# Shaping a minibinder for a lysozyme inhibitor

The starting design is a helical minibinder of 72 residues, set against the membrane-bound lysozyme inhibitor of c-type lysozyme from Wenxinia marina.

Target: MMPRIMVTGAACLAATAAAADADMRRIDYTCDRGALIEAAYFDVDGEPEAVALTLEGRLIGLFAENTGAQVRYGWPSDGSNYVWLIEGGAAQLLWSNGAEQSESVLLQECLPE

Starting design: SPSRLLREIKILLEIAGYVYPDQDPEIAEAAKEILEVIDGLPDEEAIEYVKEELEESDDPNDIFDQIRAALQ

Modelled complex:
């Protein structure tokens, strides 16, 4: 008796080529005043692509806009949104007001645990 | 470009559905369902589906709000 007739078709299902299959690094941060941020970073071909942040029961996603010694994540480009800014292993959470072209610091001195 | 926008939207939906699904399980299920529908659609049809689906939803959620804003 054949235990599985359909064995051949199912084997060709590609894993979803989704962010979950990209290189993912999880870093938890403690910021000033003890605020906690969980971050999951997605790199594509060794380059920063996106970050997921959890913050006070909220989940946001941001995309790399600038890389190098300082890495900046934001999205979308023409509105107001959070910015996650990393330099020297320390991070800051900013609020970018696109209409006023100004940024306010929400959390700073976010250091990996 | 429509290809880049769709790729970014898919990443946001995957974050909600698969990376941190426990943040809001109802949003995670909705995100998974959207990803299943748009799999295999041409880019512009996929973008339009996401736009219409999220316009019908009242769910307050930062990732869905990010996508809605980007699709306006």
């Amino acid at each position: 008796m054949m235990p599985r007739i359909m064995v051949t078709g199912a084997a060709c299902l590609a894993a979803t080529a989704a962010a979950a299959d990209a290189d993912m690094r999880r870093i938890d941060y403690t910021c000033d005043r003890g605020a906690l941020i969980e971050a999951a970073y997605f790199d594509v071909d060794g380059e920063p692509e996106a970050v997921a942040l959890t913050l006070e029961g909220r989940l946001i996603g941001l995309f790399a806009e600038n890389t190098g010694a300082q890495v900046r994540y934001g999205w979308p480009s023409d509105g107001s949104n959070y910015v996650w800014l990393i330099e020297g292993g320390a991070a800051q959470l900013l609020w970018s007001n696109g209409a006023e072209q100004s940024e306010s610091v929400l959390l700073q001195e976010c250091l990996p645990e | 470009s429509p290809s880049r926008l769709l790729r970014e939207i898919k990443i946001l939906l995957e974050i909600a559905g698969y990376v941190y699904p426990d943040q809001d399980p109802e949003i995670a299920e909705a995100a998974k369902e959207i990803l299943e529908v748009i799999d295999g659609l041409p880019d512009e049809e996929a973008i339009e589906y996401v736009k219409e689906e999220l316009e019908e939803s009242d769910d307050p959620n930062d990732i869905f709000d990010q996508i809605r804003a980007a699709l306006q």

The binder's first and fourth helices lie across the target's strands. Binder I11, L12, I15 and V19 cover a greasy patch around target F42, L59 and F63, while loop residue Y20 hydrogen-bonds to target R26. Binder Q66 and A70 meet target W75, and salt bridges join binder R7 to target E49 and binder D62 to target R58.

All structures and binding outcomes here are computer predictions, not measurements. Each candidate adds binder substitutions to the current lead, initially the starting design, and is compared with it.

## Y20Q/D62M

What does Y20Q/D62M do to the starting design?

Result: The predicted effect is strongly negative. The model cannot place this candidate reliably. Y20's ring covered target A40, A52 and L59, and D62 paired with target R58, so losing either the ring or the charge could be responsible.

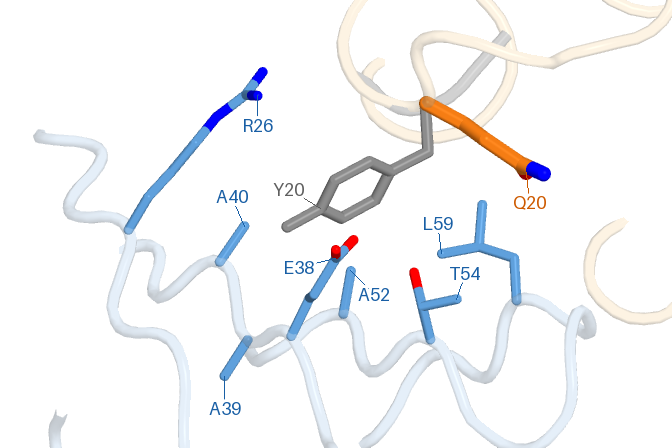
Y20Q near target R26, A40 and L59, with the old side chain gray, the new one orange and target residues blue. Each close-up shows one of several predicted models, with close polar atoms joined by dashes; some don't hold up in repeat predictions, and the text doesn't count them.

## E14Q/K32E

How does E14Q/K32E, which alters two charges, fare?

Result: It is less likely to bind, by the model. E14 hydrogen-bonded to the backbone of target A19, whereas Q14 rests on target F42. The binder shifts and I15 leaves that ring, a possible cost. Position 32 has no lasting target contact either way.

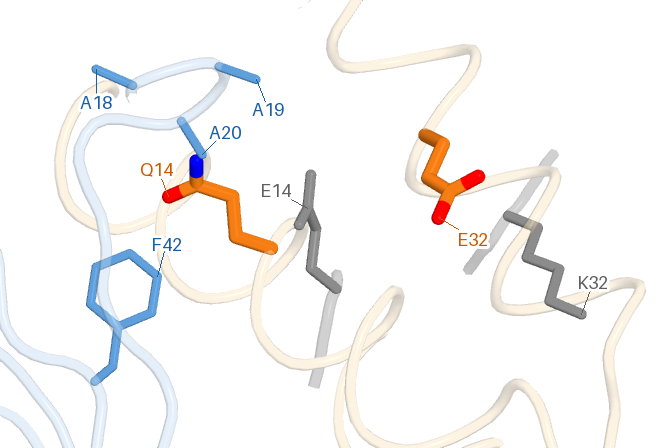
E14Q/K32E with target A18, A19 and F42.

## I15W/I67L

What follows from I15W/I67L in the first and fourth helices?

Result: Binding becomes far less likely, by the model. W15 keeps isoleucine's partners, target F42, A52 and L59, and L67 leans more on target W75. But the binder moves, bringing its E8 near the like-charged target E49. Tryptophan may be too bulky here.

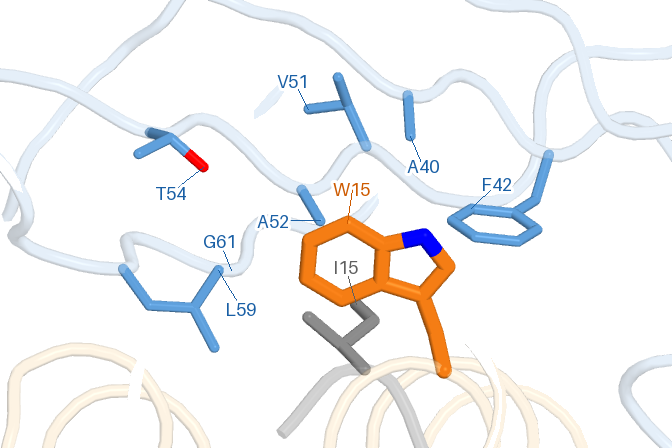
I15W with target F42, A52 and L59.

## E8N/V19S

How does the polar pair E8N/V19S compare?

Result: The predicted effect is large and negative. No dependable arrangement emerges. E8 hydrogen-bonded to target W75, and V19 touched target M24 and F42, nonpolar neighbours that serine probably suits poorly.

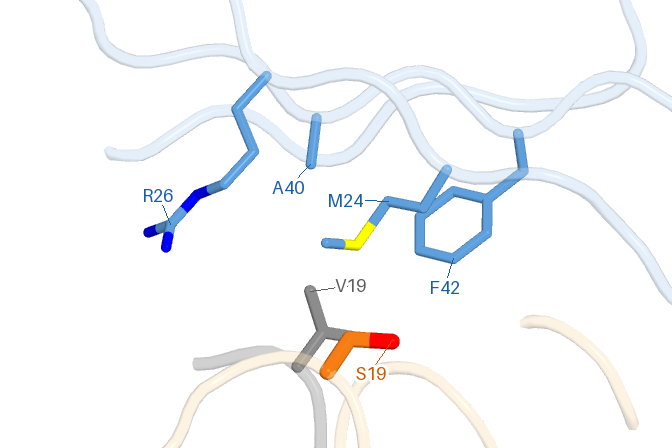
V19S with target M24 and F42.

## L12F/A16L

What happens when L12F/A16L enlarges two first-helix residues?

Result: The candidate is less likely to bind, by the model. F12 keeps target G61 and F63 but trades W75 for L62, while position 16 still only grazes target L59. Added bulk may explain why the binder shifts and Y20 loses its hydrogen bond.

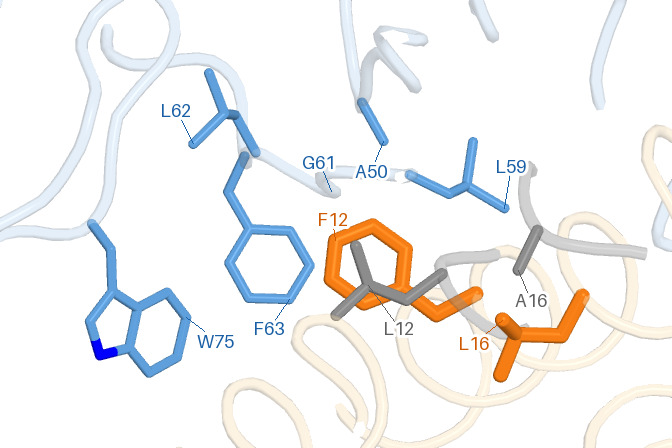
L12F/A16L with target L59, G61, F63 and W75.

## I11D/Y20W

What is the effect of I11D/Y20W, an acid and a larger ring?

Result: The predicted effect is sharply negative. D11 still touches target F63 but puts negative charge beside target E49, which probably repels it. W20 reaches additional strand residues but lacks tyrosine's hydrogen bond to target R26.

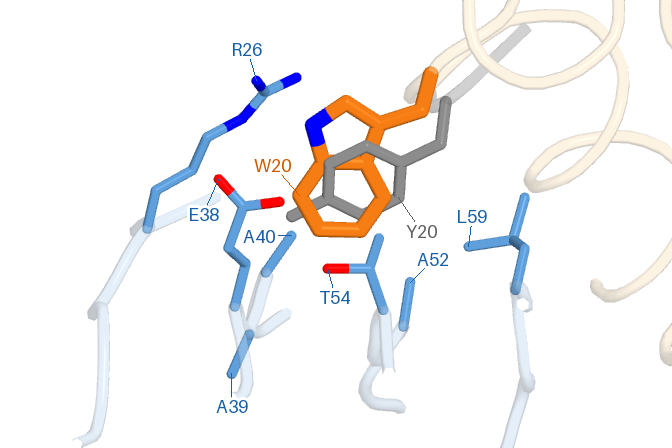
Y20W with target R26, E38, A40 and L59.

## Q23L/Q66W

How does exchanging two glutamines in Q23L/Q66W turn out?

Result: By the model, binding is much less likely. The binder's placement becomes uncertain. Q23 lay against target T54 and L59, and Q66 hydrogen-bonded to the backbone of target G61, a bond that tryptophan may be ill-shaped to reproduce.

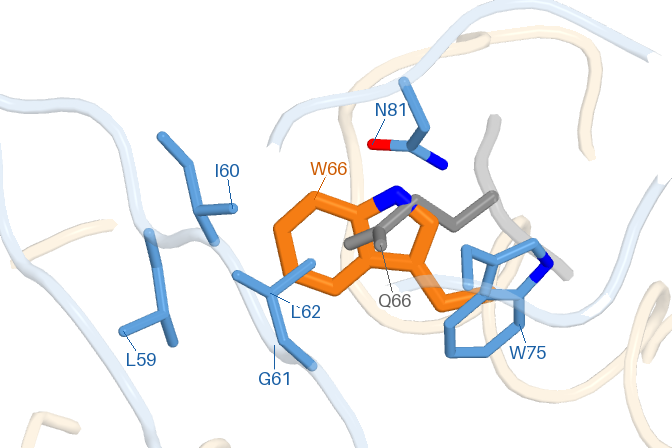
Q66W with target I60, G61 and W75.

## D39K/A70L

What does D39K/A70L do in the second and fourth helices?

Result: The predicted effect is positive, and this candidate becomes the current lead. Like alanine, L70 contacts target W75, but it offers the ring more nonpolar surface. That is a plausible cause, although K39, away from the interface, is not tested separately. Binder I11 gains target E49 and A50, while Y20 loses its hydrogen bond.

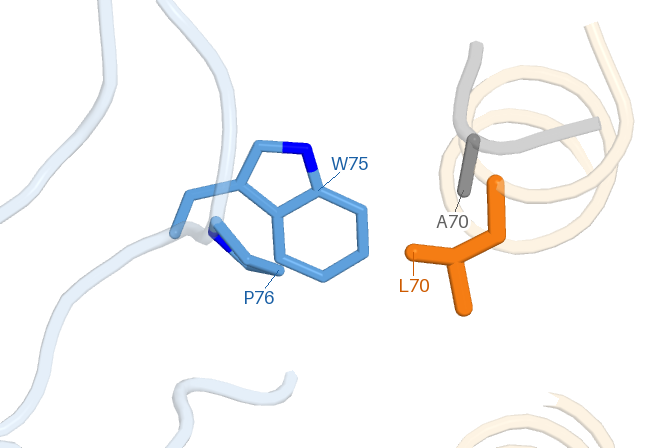
A70L with target W75 and P76.

## L12K/E36Q

How does L12K/E36Q compare with the current lead?

Result: It is far less likely to bind, by the model. No trustworthy complex is predicted. L12 sat against target G61, F63 and W75, where burying lysine's charge would probably be costly. E36 had no persistent target contact.

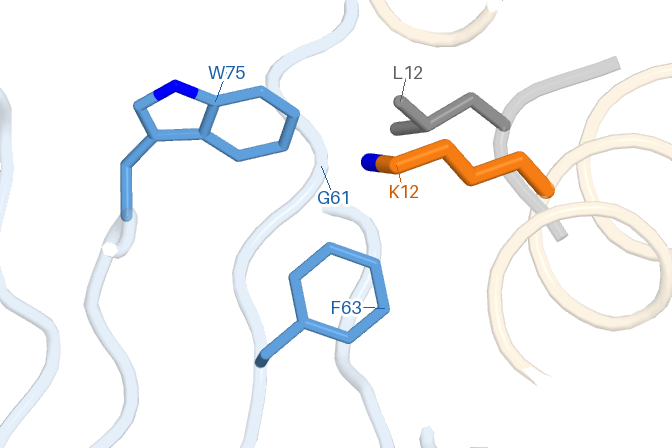
L12K with target G61, F63 and W75.

## I15L/Q66L

What comes of introducing two leucines with I15L/Q66L?

Result: The predicted effect is strongly negative. L15 exchanges target L59 for A40, and L66 stays beside target G61 but cannot hydrogen-bond to its backbone. The binder repositions, suggesting that branching at 15, the amide at 66, or both help seat it.

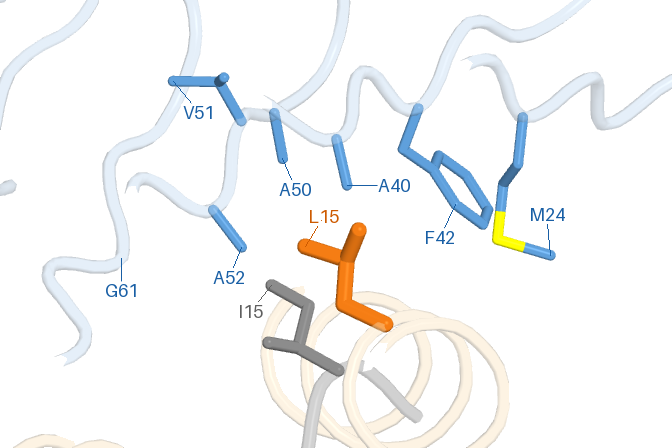
I15L with target A40, F42 and A52.

## E8P/I11L

How does the first helix respond to E8P/I11L?

Result: Binding is much less likely, by the model. P8 retains target F63 and L11 adds target F42, so their contacts do not explain the drop. Proline lacks a backbone amide hydrogen and may disturb the helix.

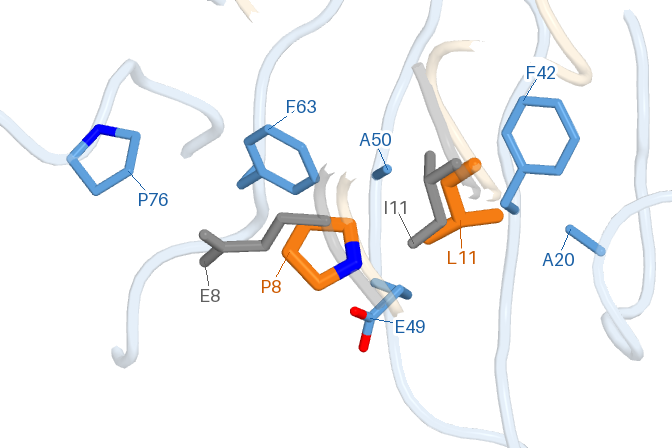
E8P/I11L with target F42, E49 and F63.

## I11V/Q23S

What happens when I11V/Q23S shortens two side chains?

Result: The predicted effect is negative. V11 keeps target F63 but loses E49 and A50, and S23 keeps target L59 but loses T54. The shorter side chains appear to cover less of the strands.

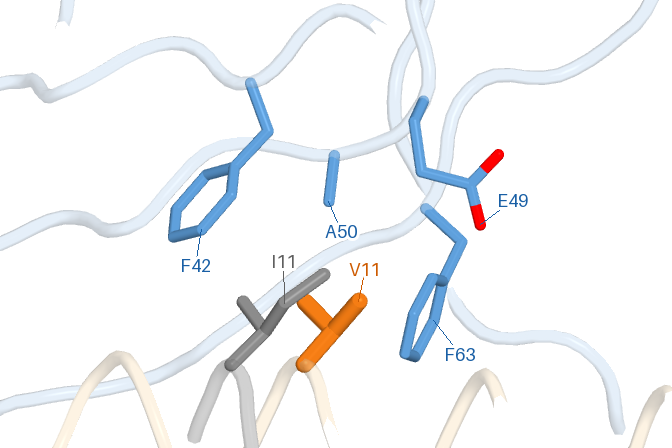
I11V with target E49, A50 and F63.

## E8R/R68L

What does E8R/R68L, adding one arginine and removing another, bring?

Result: This candidate is more likely to bind, by the model, and becomes the current lead, keeping D39K/A70L. R8 extends beyond glutamate's partner, target F63, to P76, and binder L70 now meets target F63 too. Arginine's reach may help, though L68, off the interface, could also contribute.

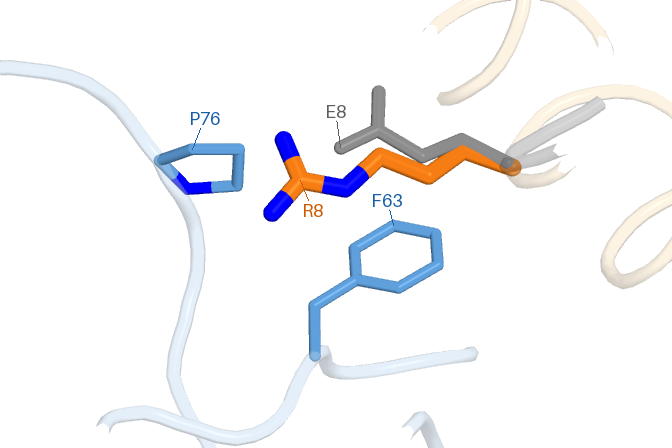
E8R with target F63 and P76.

## E14N/V19I

How does E14N/V19I perform against the current lead?

Result: Its predicted effect is negative. E14 now lies against target F42, and the shorter N14 touches target A19 instead. V19 only brushed the strands, whereas I19 gains target F42 and a backbone hydrogen bond to target R26. These gains evidently bring no net benefit.

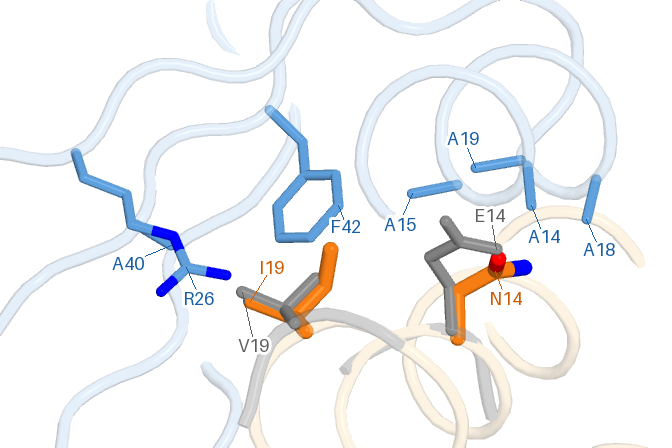
E14N/V19I with target A19, R26 and F42.

## V19Y/Y20F

What do the neighbouring aromatics of V19Y/Y20F change?

Result: By the model, they make binding less likely. Y19 reaches target F42, and F20 spreads from target L59 to R26, A40, A52 and T54. Binder E14 loses target F42, but the contacts do not clearly explain the decline.

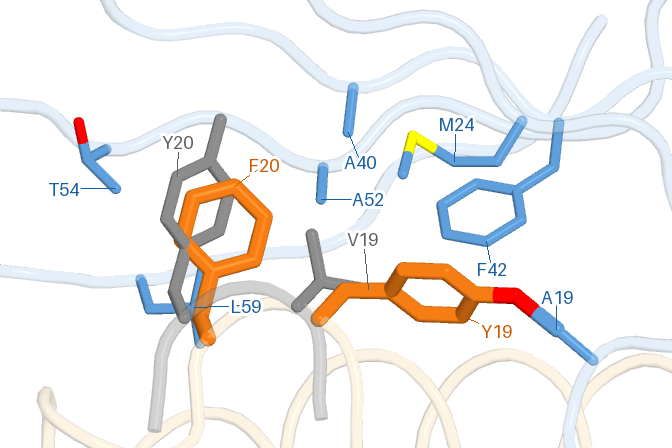
V19Y/Y20F with target A40, F42 and L59.

## Y20P/D62E

What follows from Y20P/D62E, a loop proline and a longer acid?

Result: The predicted effect is negative. P20 still touches target L59, and E62 preserves the salt bridge to target R58. Binder I11 and E14 both leave target F42, perhaps because proline reshapes the nearby loop.

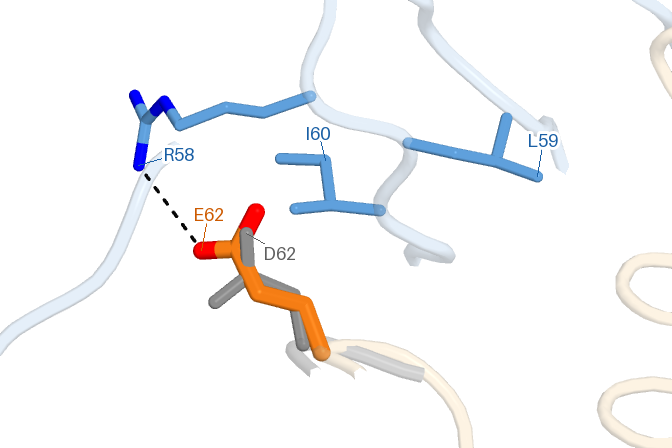
D62E with target R58, L59 and I60.

## R8N/L70I

How does R8N/L70I fare?

Result: It is far less likely to bind, by the model. N8 loses target P76, and I70 loses target F63 and P76, keeping only W75. A shorter chain at 8 and earlier branching at 70 seem to leave this patch poorly covered.

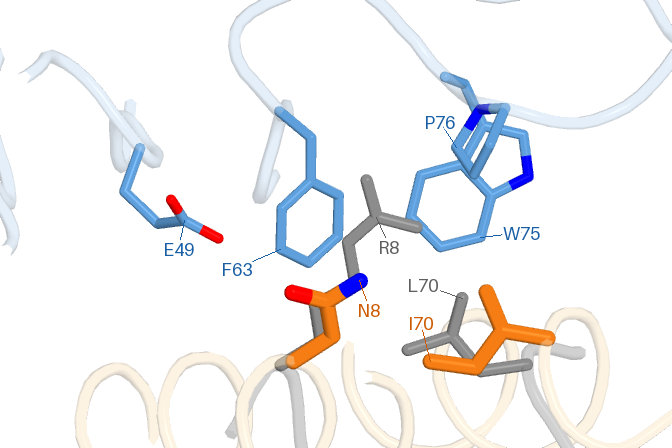
R8N/L70I with target F63, W75 and P76.

## R8V/I15Y

What is the effect of R8V/I15Y in the first helix?

Result: The predicted effect is heavily negative. The model finds no reliable placement. Valine probably lacks R8's reach to target P76, and tyrosine may crowd target F42, where I15 sat.

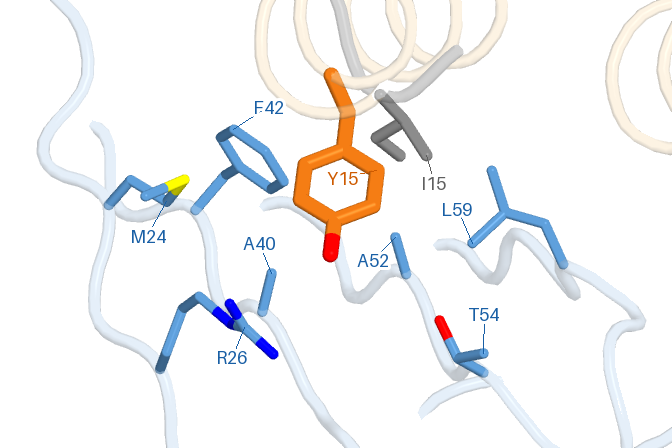
I15Y with target A40, F42 and L59.

## The final design

The best design overall carries E8R/D39K/R68L/A70L and is far more likely to bind than the start, by the model, with a confidently predicted interface.

Final design: SPSRLLRRIKILLEIAGYVYPDQDPEIAEAAKEILEVIKGLPDEEAIEYVKEELEESDDPNDIFDQILALLQ

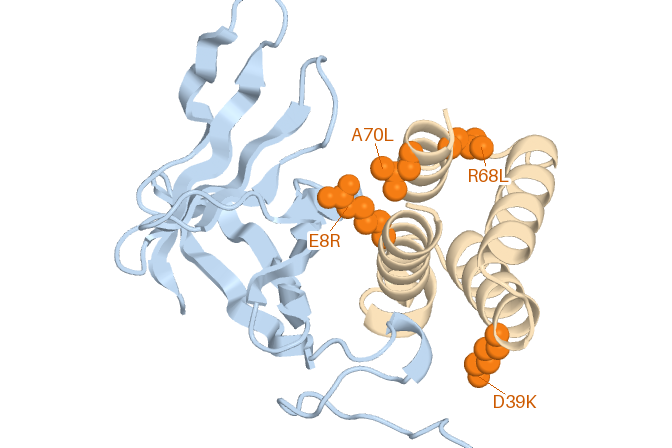
The final complex, with the target pale blue, the binder pale orange and side chains that differ from the start as orange spheres.

## What this target wants

The predictions favor nonpolar side chains fitted to the target's aromatic rings: binder I11 and I15 on target F42, L12 on target F63 and W75, and L70 across target F63, W75 and P76. They also favor the long R8 reaching target P76, E14 beside target F42, and Y20 and I63 against target L59.

The favored polar anchors are binder Q66, hydrogen-bonded to the backbone of target G61, and the salt bridges from binder R7 to target E49 and binder D62 to target R58.

The predictions disfavor an acid at binder position 11, lysine or phenylalanine at 12, proline at 8, and every replacement tried at 15, 20 and 66. Even swaps between leucine and isoleucine appear in much poorer candidates, so shape seems to matter alongside greasiness. Because all substitutions come in pairs, these single-position preferences remain inferences.